# Fitting a nanobody to a helix on MlaB

A leucine at the end of a helix sits at the heart of this site, ringed by binder side chains. It belongs to the target, MlaB from Chitinimonas, the STAS-domain component of a transporter that maintains outer membrane lipid asymmetry.

The target sequence: MPISSAYHHDRCALHLDGPLTIYEARQSKQRLLDELNLARELDIDLAGVSEFDTAGMQILLLLKREAGRLDKPLRFLGHSKAVLAVLDLYNLAGVFGDPVVLASGDEA

The starting nanobody: QLQLVESGGGLVQAGGSLRLSCTASGSTDAMGWFRQGPGKEREFVAYIVVSSGLTYYADSVKGRFTISRDNAKNTLYLQMNSLKSEDTAVYYCAAKEPRYTAWNVWGKGTRVTVSS

Folding the sequences together gives this model.
């Protein structure tokens, strides 16, 4: 899965593009955790996540837990339809903090 | 205080190669290269996690650039091959010291200019 980063002052923004599933899980998890341990603040843009499953969900939960342990601001932004579907299925939308407001939401 | 000493920047023709070096004066948990092109934000190029040896590359440089580290010399290298005009930037060495929670040391930067 392509991951791009940009730094603005103390904040790193990661942009995920492609699938975040069991098939990408080990490498993606390690990359995201390493970035969390290196950036002062981290925003993760999920708009480009085209496929998402329970493994992907577990990675996001782990990142949230680790960010809390490290006392680092972490935000998930731009939740794609694939991501929202899984979070809704497991009733976990509230776990990721403030809802992300997207243009032209699709209600399924 | 940890210091980073960079070298190796310069002018090179497209398709050419260049090797950047960065020597750290003390212990680091991670070291990496970032770059800033004209009018752009600083972007990730590549970094290495010292304890695991894991390396990460930006998609734009994957297959062309190779990051490596000589642990005995505390020296980070970036081998840049097949250089393109879009690789023109100031390249910054960065490091994270063990007691810090994020990248906390930045080099002064070394300019790489790729001419056509």
């Amino acid at each position: 899965m392509p991951i791009s980063s940009a730094y603005h002052h103390d904040r790193c923004a990661l942009h995920l593009d492609g699938p975040l599933t069991i098939y990408e899980a080990r490498q993606s998890k390690q990359r995201l955790l390493d970035e969390l341990n290196l950036a002062r603040e981290l925003d993760i843009d999920l708009a480009g996540v085209s496929e998402f499953d329970t493994a992907g969900m577990q990675i996001l939960l782990l990142l949230k837990r680790e960010a809390g342990r490290l006392d680092k601001p972490l935000r998930f932004l731009g939740h794609s339809k694939a991501v929202l579907a899984v979070l809704d299925l497991y009733n976990l939308a509230g776990v990721f903090g403030d809802p992300v407001v997207l243009a032209s939401g699709d209600e399924a | 205080q940890l210091q980073l000493v960079e070298s190796g920047g310069g002018l090179v023709q497209a398709g050419g190669s260049l090797r950047l070096s960065c020597t750290a004066s003390g212990s680091t948990d991670a070291m990496g290269w970032f770059r800033q092109g004209p009018g752009k934000e600083r972007e990730f190029v590549a970094y290495i996690v010292v304890s695991s040896g894991l390396t990460y590359y930006a998609d734009s440089v994957k297959g062309r650039f190779t990051i490596s580290r000589d642990n005995a010399k505390n020296t980070l290298y970036l081998q840049m091959n097949s250089l393109k005009s879009e690789d023109t930037a100031v390249y910054y060495c960065a490091a994270k010291e063990p007691r810090y929670t994020a990248w906390n040391v930045w080099g002064k930067g070394t300019r790489v200019t790729v001419s056509s």

All structures and binding outcomes here are computed, and none has been checked by experiment. Numbering runs sequentially along each chain, without an antibody scheme. Each mutation is made in the incumbent, the best nanobody so far.

## 1. What does Tyr47Ala do?

The binder's Tyr47, just before CDR2, rests against the target's Asp34 and Leu38 and hydrogen-bonds to Glu35. With alanine, the design ranks far lower. No reliable pose emerges, probably because both the ring's packing and the hydroxyl's bond are gone.

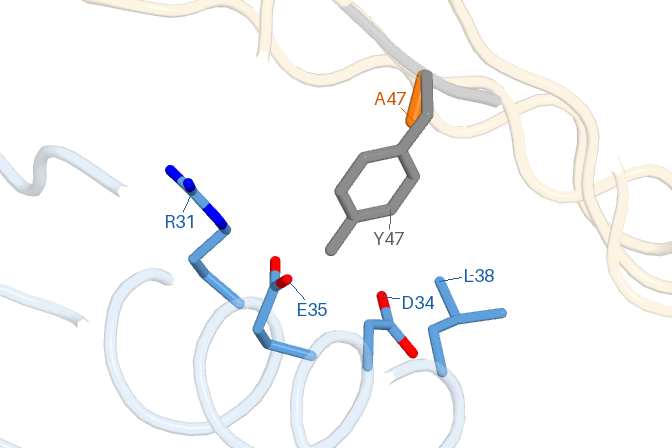
Tyr47Ala laid onto the earlier pose, with the old side chain gray, the new one orange, and target Asp34, Glu35 and Leu38 blue. Each close-up shows one of several predicted models, with close polar atoms joined by dashes; the description keeps to bonds found in a majority of the models.

## 2. How does Thr101Asn fare?

In CDR3, Thr101 makes a backbone hydrogen bond to the target's Lys72. Predicted binding is about the same, so threonine stays. Asparagine adds packing against Lys72 and keeps the bond, which needs no particular side chain.

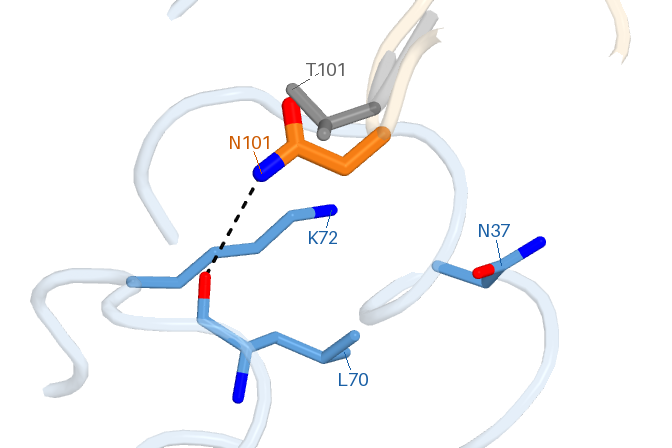
Thr101Asn beside target Asn37, Leu70 and Lys72.

## 3. What happens with Tyr56His?

Tyr56, just past CDR2, lies across the target's Gln30, Arg31 and Asp34, hydrogen-bonding to the aspartate. Predicted binding is far weaker with histidine. The binder has no convincing placement, and the smaller ring may fall short of Asp34.

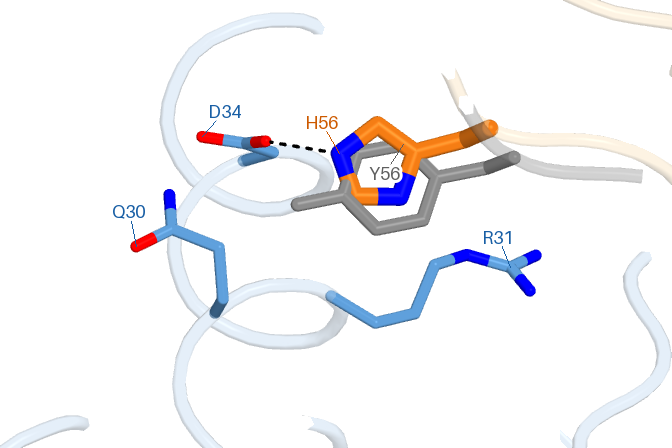
Tyr56His with target Gln30, Arg31 and Asp34.

## 4. Where does Tyr47Trp rank?

This mutation enlarges the ring that meets the target's Asp34, Glu35 and Leu38. It ranks far lower, without a dependable pose. Aromatic character alone seems insufficient, as tryptophan needs more room and lacks the hydroxyl.

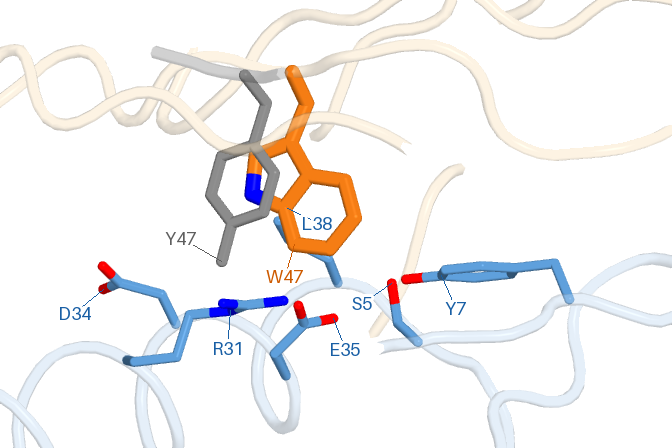
Tyr47Trp among target Tyr7, Asp34, Glu35 and Leu38.

## 5. What comes of Ala102Val?

Ala102 in CDR3 nestles against the target's loop residues Ala39 and Arg40. Valine makes predicted binding much weaker. The pose is uncertain, but a branched side chain could crowd this close approach between loops.

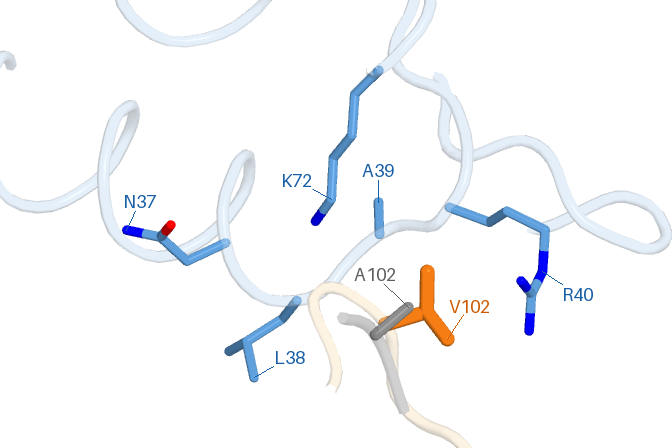
Ala102Val on the earlier pose, near target Leu38, Ala39 and Arg40.

## 6. How does Thr101Lys compare?

Lysine brings a positive charge to the position whose backbone bonds to the target's Lys72. The ranking is essentially unchanged, and the incumbent stays. The bond persists, and the flexible side chain can presumably keep its charge clear of the target's Lys72 and Arg40.

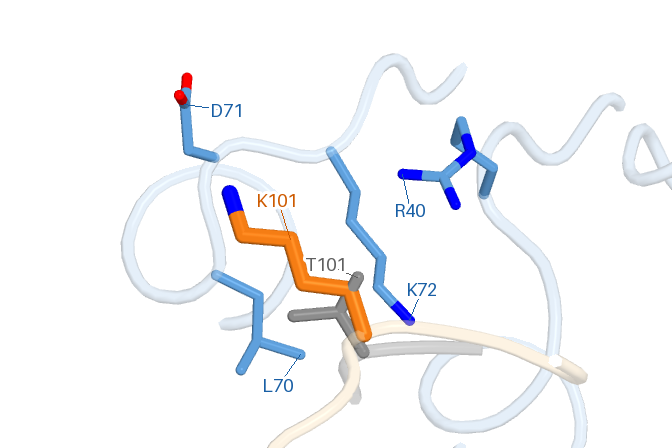
Thr101Lys near target Arg40, Asp71 and Lys72.

## 7. What does Ala30Phe change?

The binder's Ala30, in CDR1, touches the target's Leu38. With phenylalanine, the design ranks lower. The ring reaches Asp34 as well, and contacts form elsewhere with the target's Arg31 and Asn37. However, the binder's Val49 and Leu54 lose their packing, and Tyr56 loses its bond to Asp34. The added bulk seems to shift the binder along the helix.

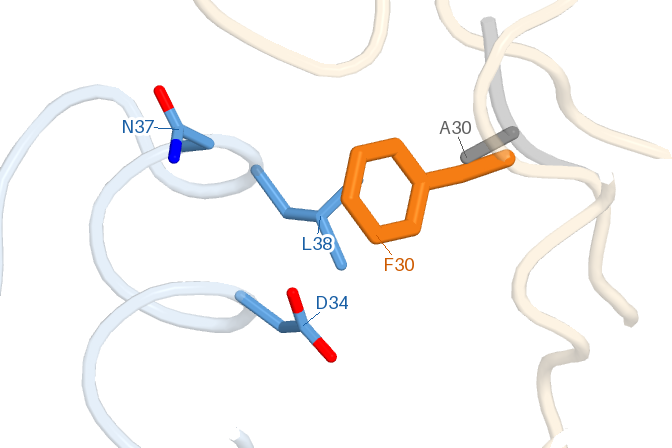
Ala30Phe beside target Asp34, Asn37 and Leu38.

## 8. What about Tyr56Gln?

A flexible amide replaces the ring spanning the target's Gln30, Arg31 and Asp34. This design ranks far below the incumbent and finds no credible pose. Glutamine can hydrogen-bond, but probably cannot reproduce tyrosine's rigid reach and broad face.

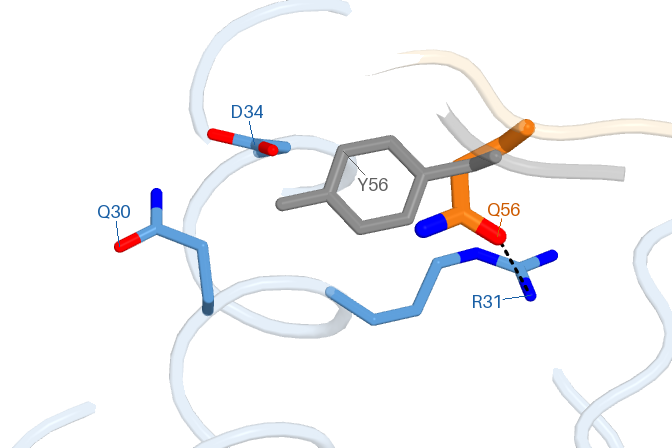
Tyr56Gln facing target Gln30, Arg31 and Asp34.

## 9. How does Tyr47Glu turn out?

Glutamate replaces the tyrosine that contacts the target's Asp34, Glu35 and Leu38. Predicted binding is far weaker, with no trustworthy pose. Beyond the loss of the ring, a negative charge beside acidic residues is likely to be repelled.

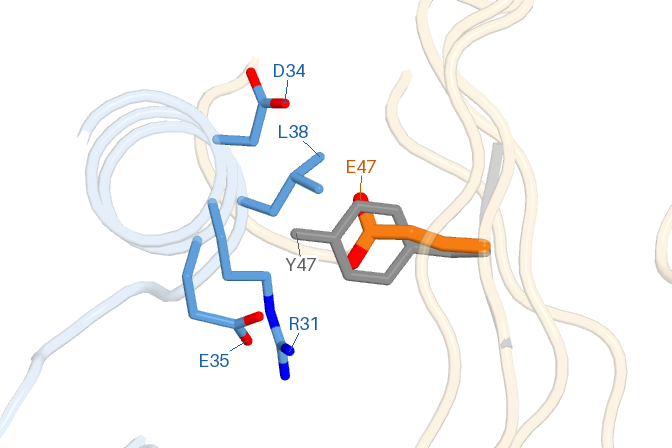
Tyr47Glu on the earlier pose, near target Asp34, Glu35 and Leu38.

## 10. What is the effect of Tyr56Phe?

Phenylalanine keeps the ring that lies on the target's Gln30, Arg31 and Asp34, omitting only the hydroxyl. The design ranks far lower, and its placement is unresolved. So small a change suggests that the hydrogen bond to Asp34 matters greatly.

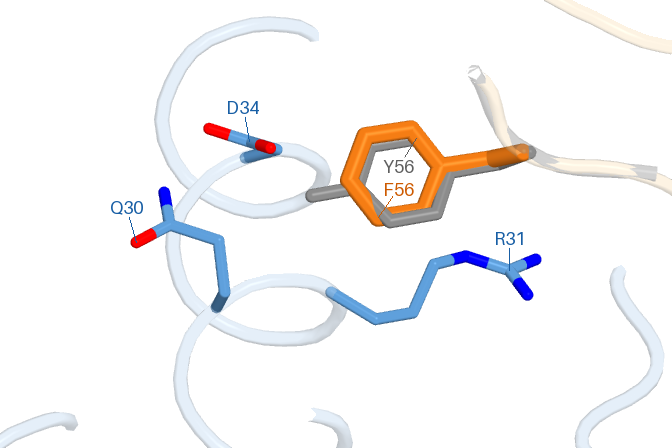
Tyr56Phe on the earlier pose, with target Gln30, Arg31 and Asp34.

## 11. Where does Trp103Tyr land?

Trp103 in CDR3 presses against the target's Tyr7 and Leu38, hydrogen-bonding to the first and pairing backbones with the second. Tyrosine leaves predicted binding much weaker. No firm pose results, perhaps because a single ring cannot bridge strand and helix as the indole does.

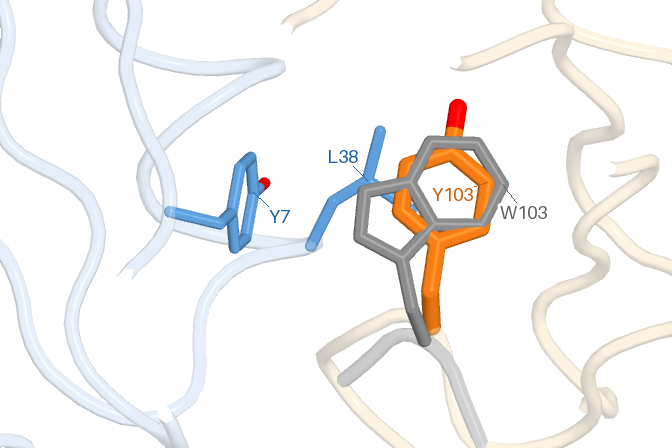
Trp103Tyr on the earlier pose, beside target Tyr7 and Leu38.

## 12. How does Tyr47Val do?

A compact hydrophobic residue takes over from the tyrosine lying on the target's Asp34 and Leu38. It ranks far lower and yields no reliable complex. Valine is probably too short to fill the space, and its side chain cannot bond to Glu35.

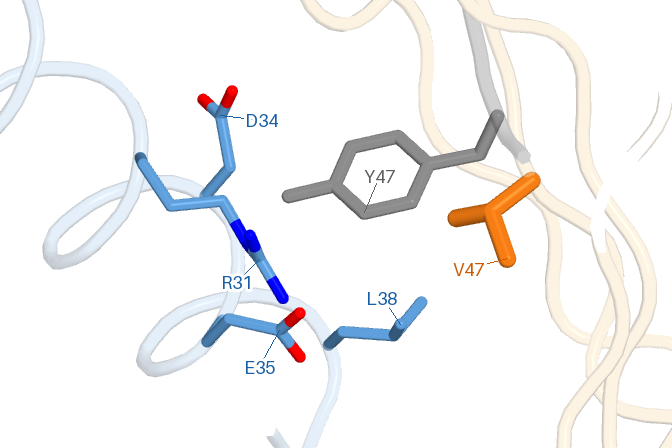
Tyr47Val with target Asp34, Glu35 and Leu38.

## 13. What follows from Trp103Met?

Methionine offers the target's Tyr7 and Leu38 a flexible hydrophobic chain in place of the indole. Predicted binding is far weaker, and the pose is in doubt. Greasiness apparently cannot replace tryptophan's flat surface and hydrogen-bond donor.

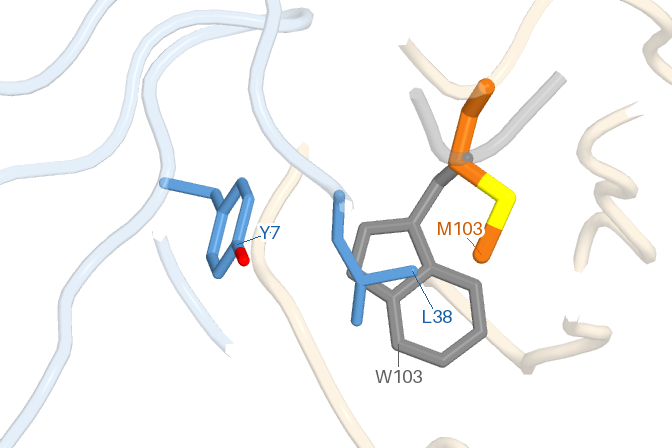
Trp103Met near target Tyr7 and Leu38.

## 14. What happens with Thr101Tyr?

An aromatic ring replaces the threonine whose backbone bonds to the target's Lys72. The design ranks higher and becomes the incumbent. Tyr101 gives up that bond and settles against the target's Asp10, Ala39 and Arg40. The binder's Ala102 moves from Ala39 and Arg40 to Leu38, adding a backbone hydrogen bond, while its Ala30 loses touch with Leu38. The ring's broader packing and the reseated loop probably outweigh the losses.

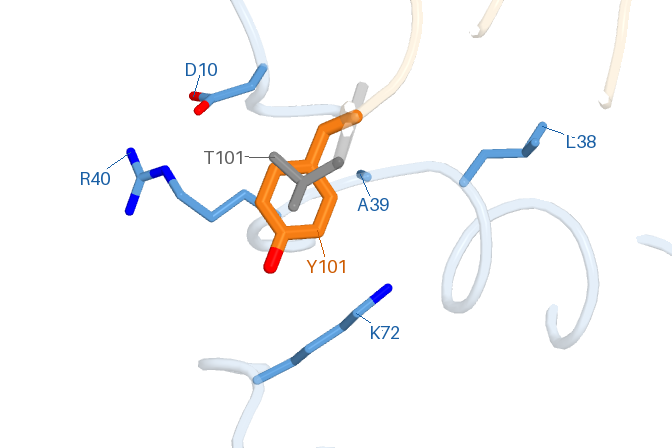
Thr101Tyr, with the old binder laid onto the new pose, near target Asp10, Ala39, Arg40 and Lys72.

## 15. How does Tyr56Asn fare?

In the new incumbent, Tyr56 touches the target's Arg31 and Asp34 and still bonds to the latter. Asparagine ranks far lower, with no dependable pose. Its short amide likely cannot span the gap to Asp34.

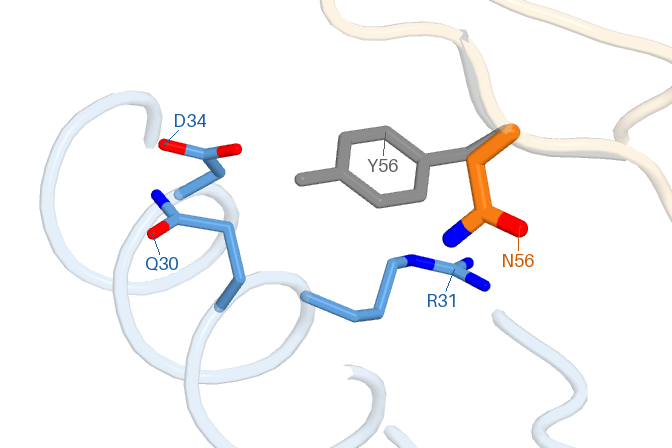
Tyr56Asn on the earlier pose, facing target Gln30, Arg31 and Asp34.

## 16. What does Leu54Asn do?

Leu54 in CDR2 leans on the target's Gln30. With asparagine, predicted binding is far stronger, and this design, which retains Tyr101, becomes the incumbent. Asn54 keeps the Gln30 contact and hydrogen-bonds to Asp34. The binder's Tyr56 gains bonds to Gln30's side chain and backbone, and its Ala30 returns to Leu38. An amide seems to suit this polar stretch better than a hydrocarbon, and may help position Tyr56.

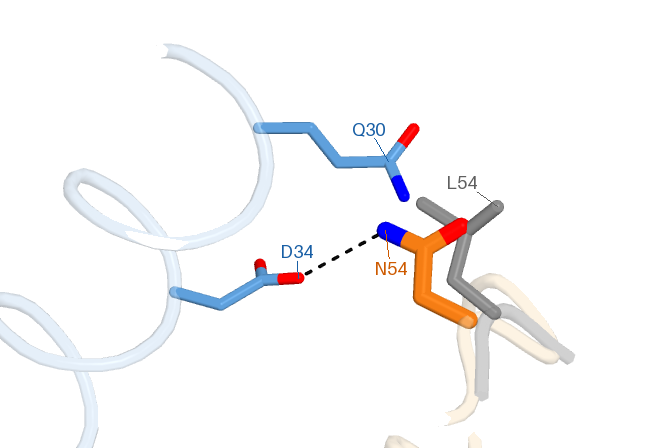
Leu54Asn beside target Gln30 and Asp34.

## 17. Where does Tyr47Arg rank?

Tyr47 now rests on the target's Glu35 and Leu38, still bonded to the glutamate. Arginine ranks far lower and gives no convincing pose. A complementary charge apparently cannot make up for tyrosine's shape.

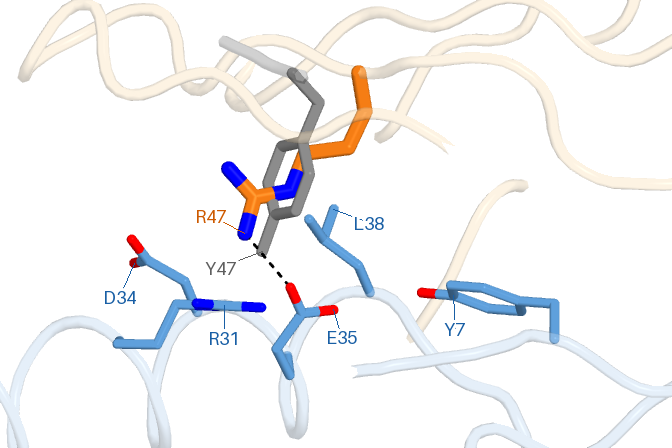
Tyr47Arg among target Tyr7, Asp34, Glu35 and Leu38.

## What does this target want from a binder?

The best design is Thr101Tyr/Leu54Asn, which ranks far higher than the start and has a confidently predicted interface.

Its sequence: QLQLVESGGGLVQAGGSLRLSCTASGSTDAMGWFRQGPGKEREFVAYIVVSSGNTYYADSVKGRFTISRDNAKNTLYLQMNSLKSEDTAVYYCAAKEPRYYAWNVWGKGTRVTVSS

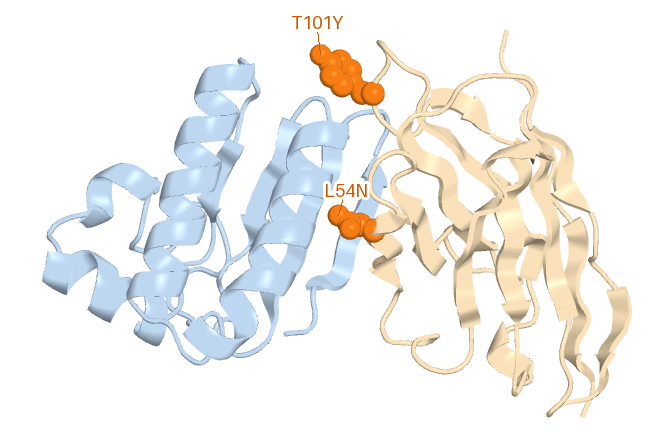
The final complex, with the target pale blue, the binder pale orange and the mutated side chains as orange spheres.

The predictions favor an aromatic core with well-placed polar groups: Tyr47 against the target's Glu35 and Leu38, Tyr56 across Gln30, Arg31 and Asp34, and Trp103 on Tyr7. Every replacement tried at these positions ranks far lower, even other aromatics.

Around that core, they favor a small hydrogen-bond donor at binder position 54, where asparagine reaches the target's Asp34. Position 101 tolerates varied polar residues but does best with tyrosine, which covers the target's Asp10, Ala39 and Arg40. Binder positions 30 and 102, both beside Leu38, appear best left as alanine, since the bulkier residue tried at each weakens predicted binding.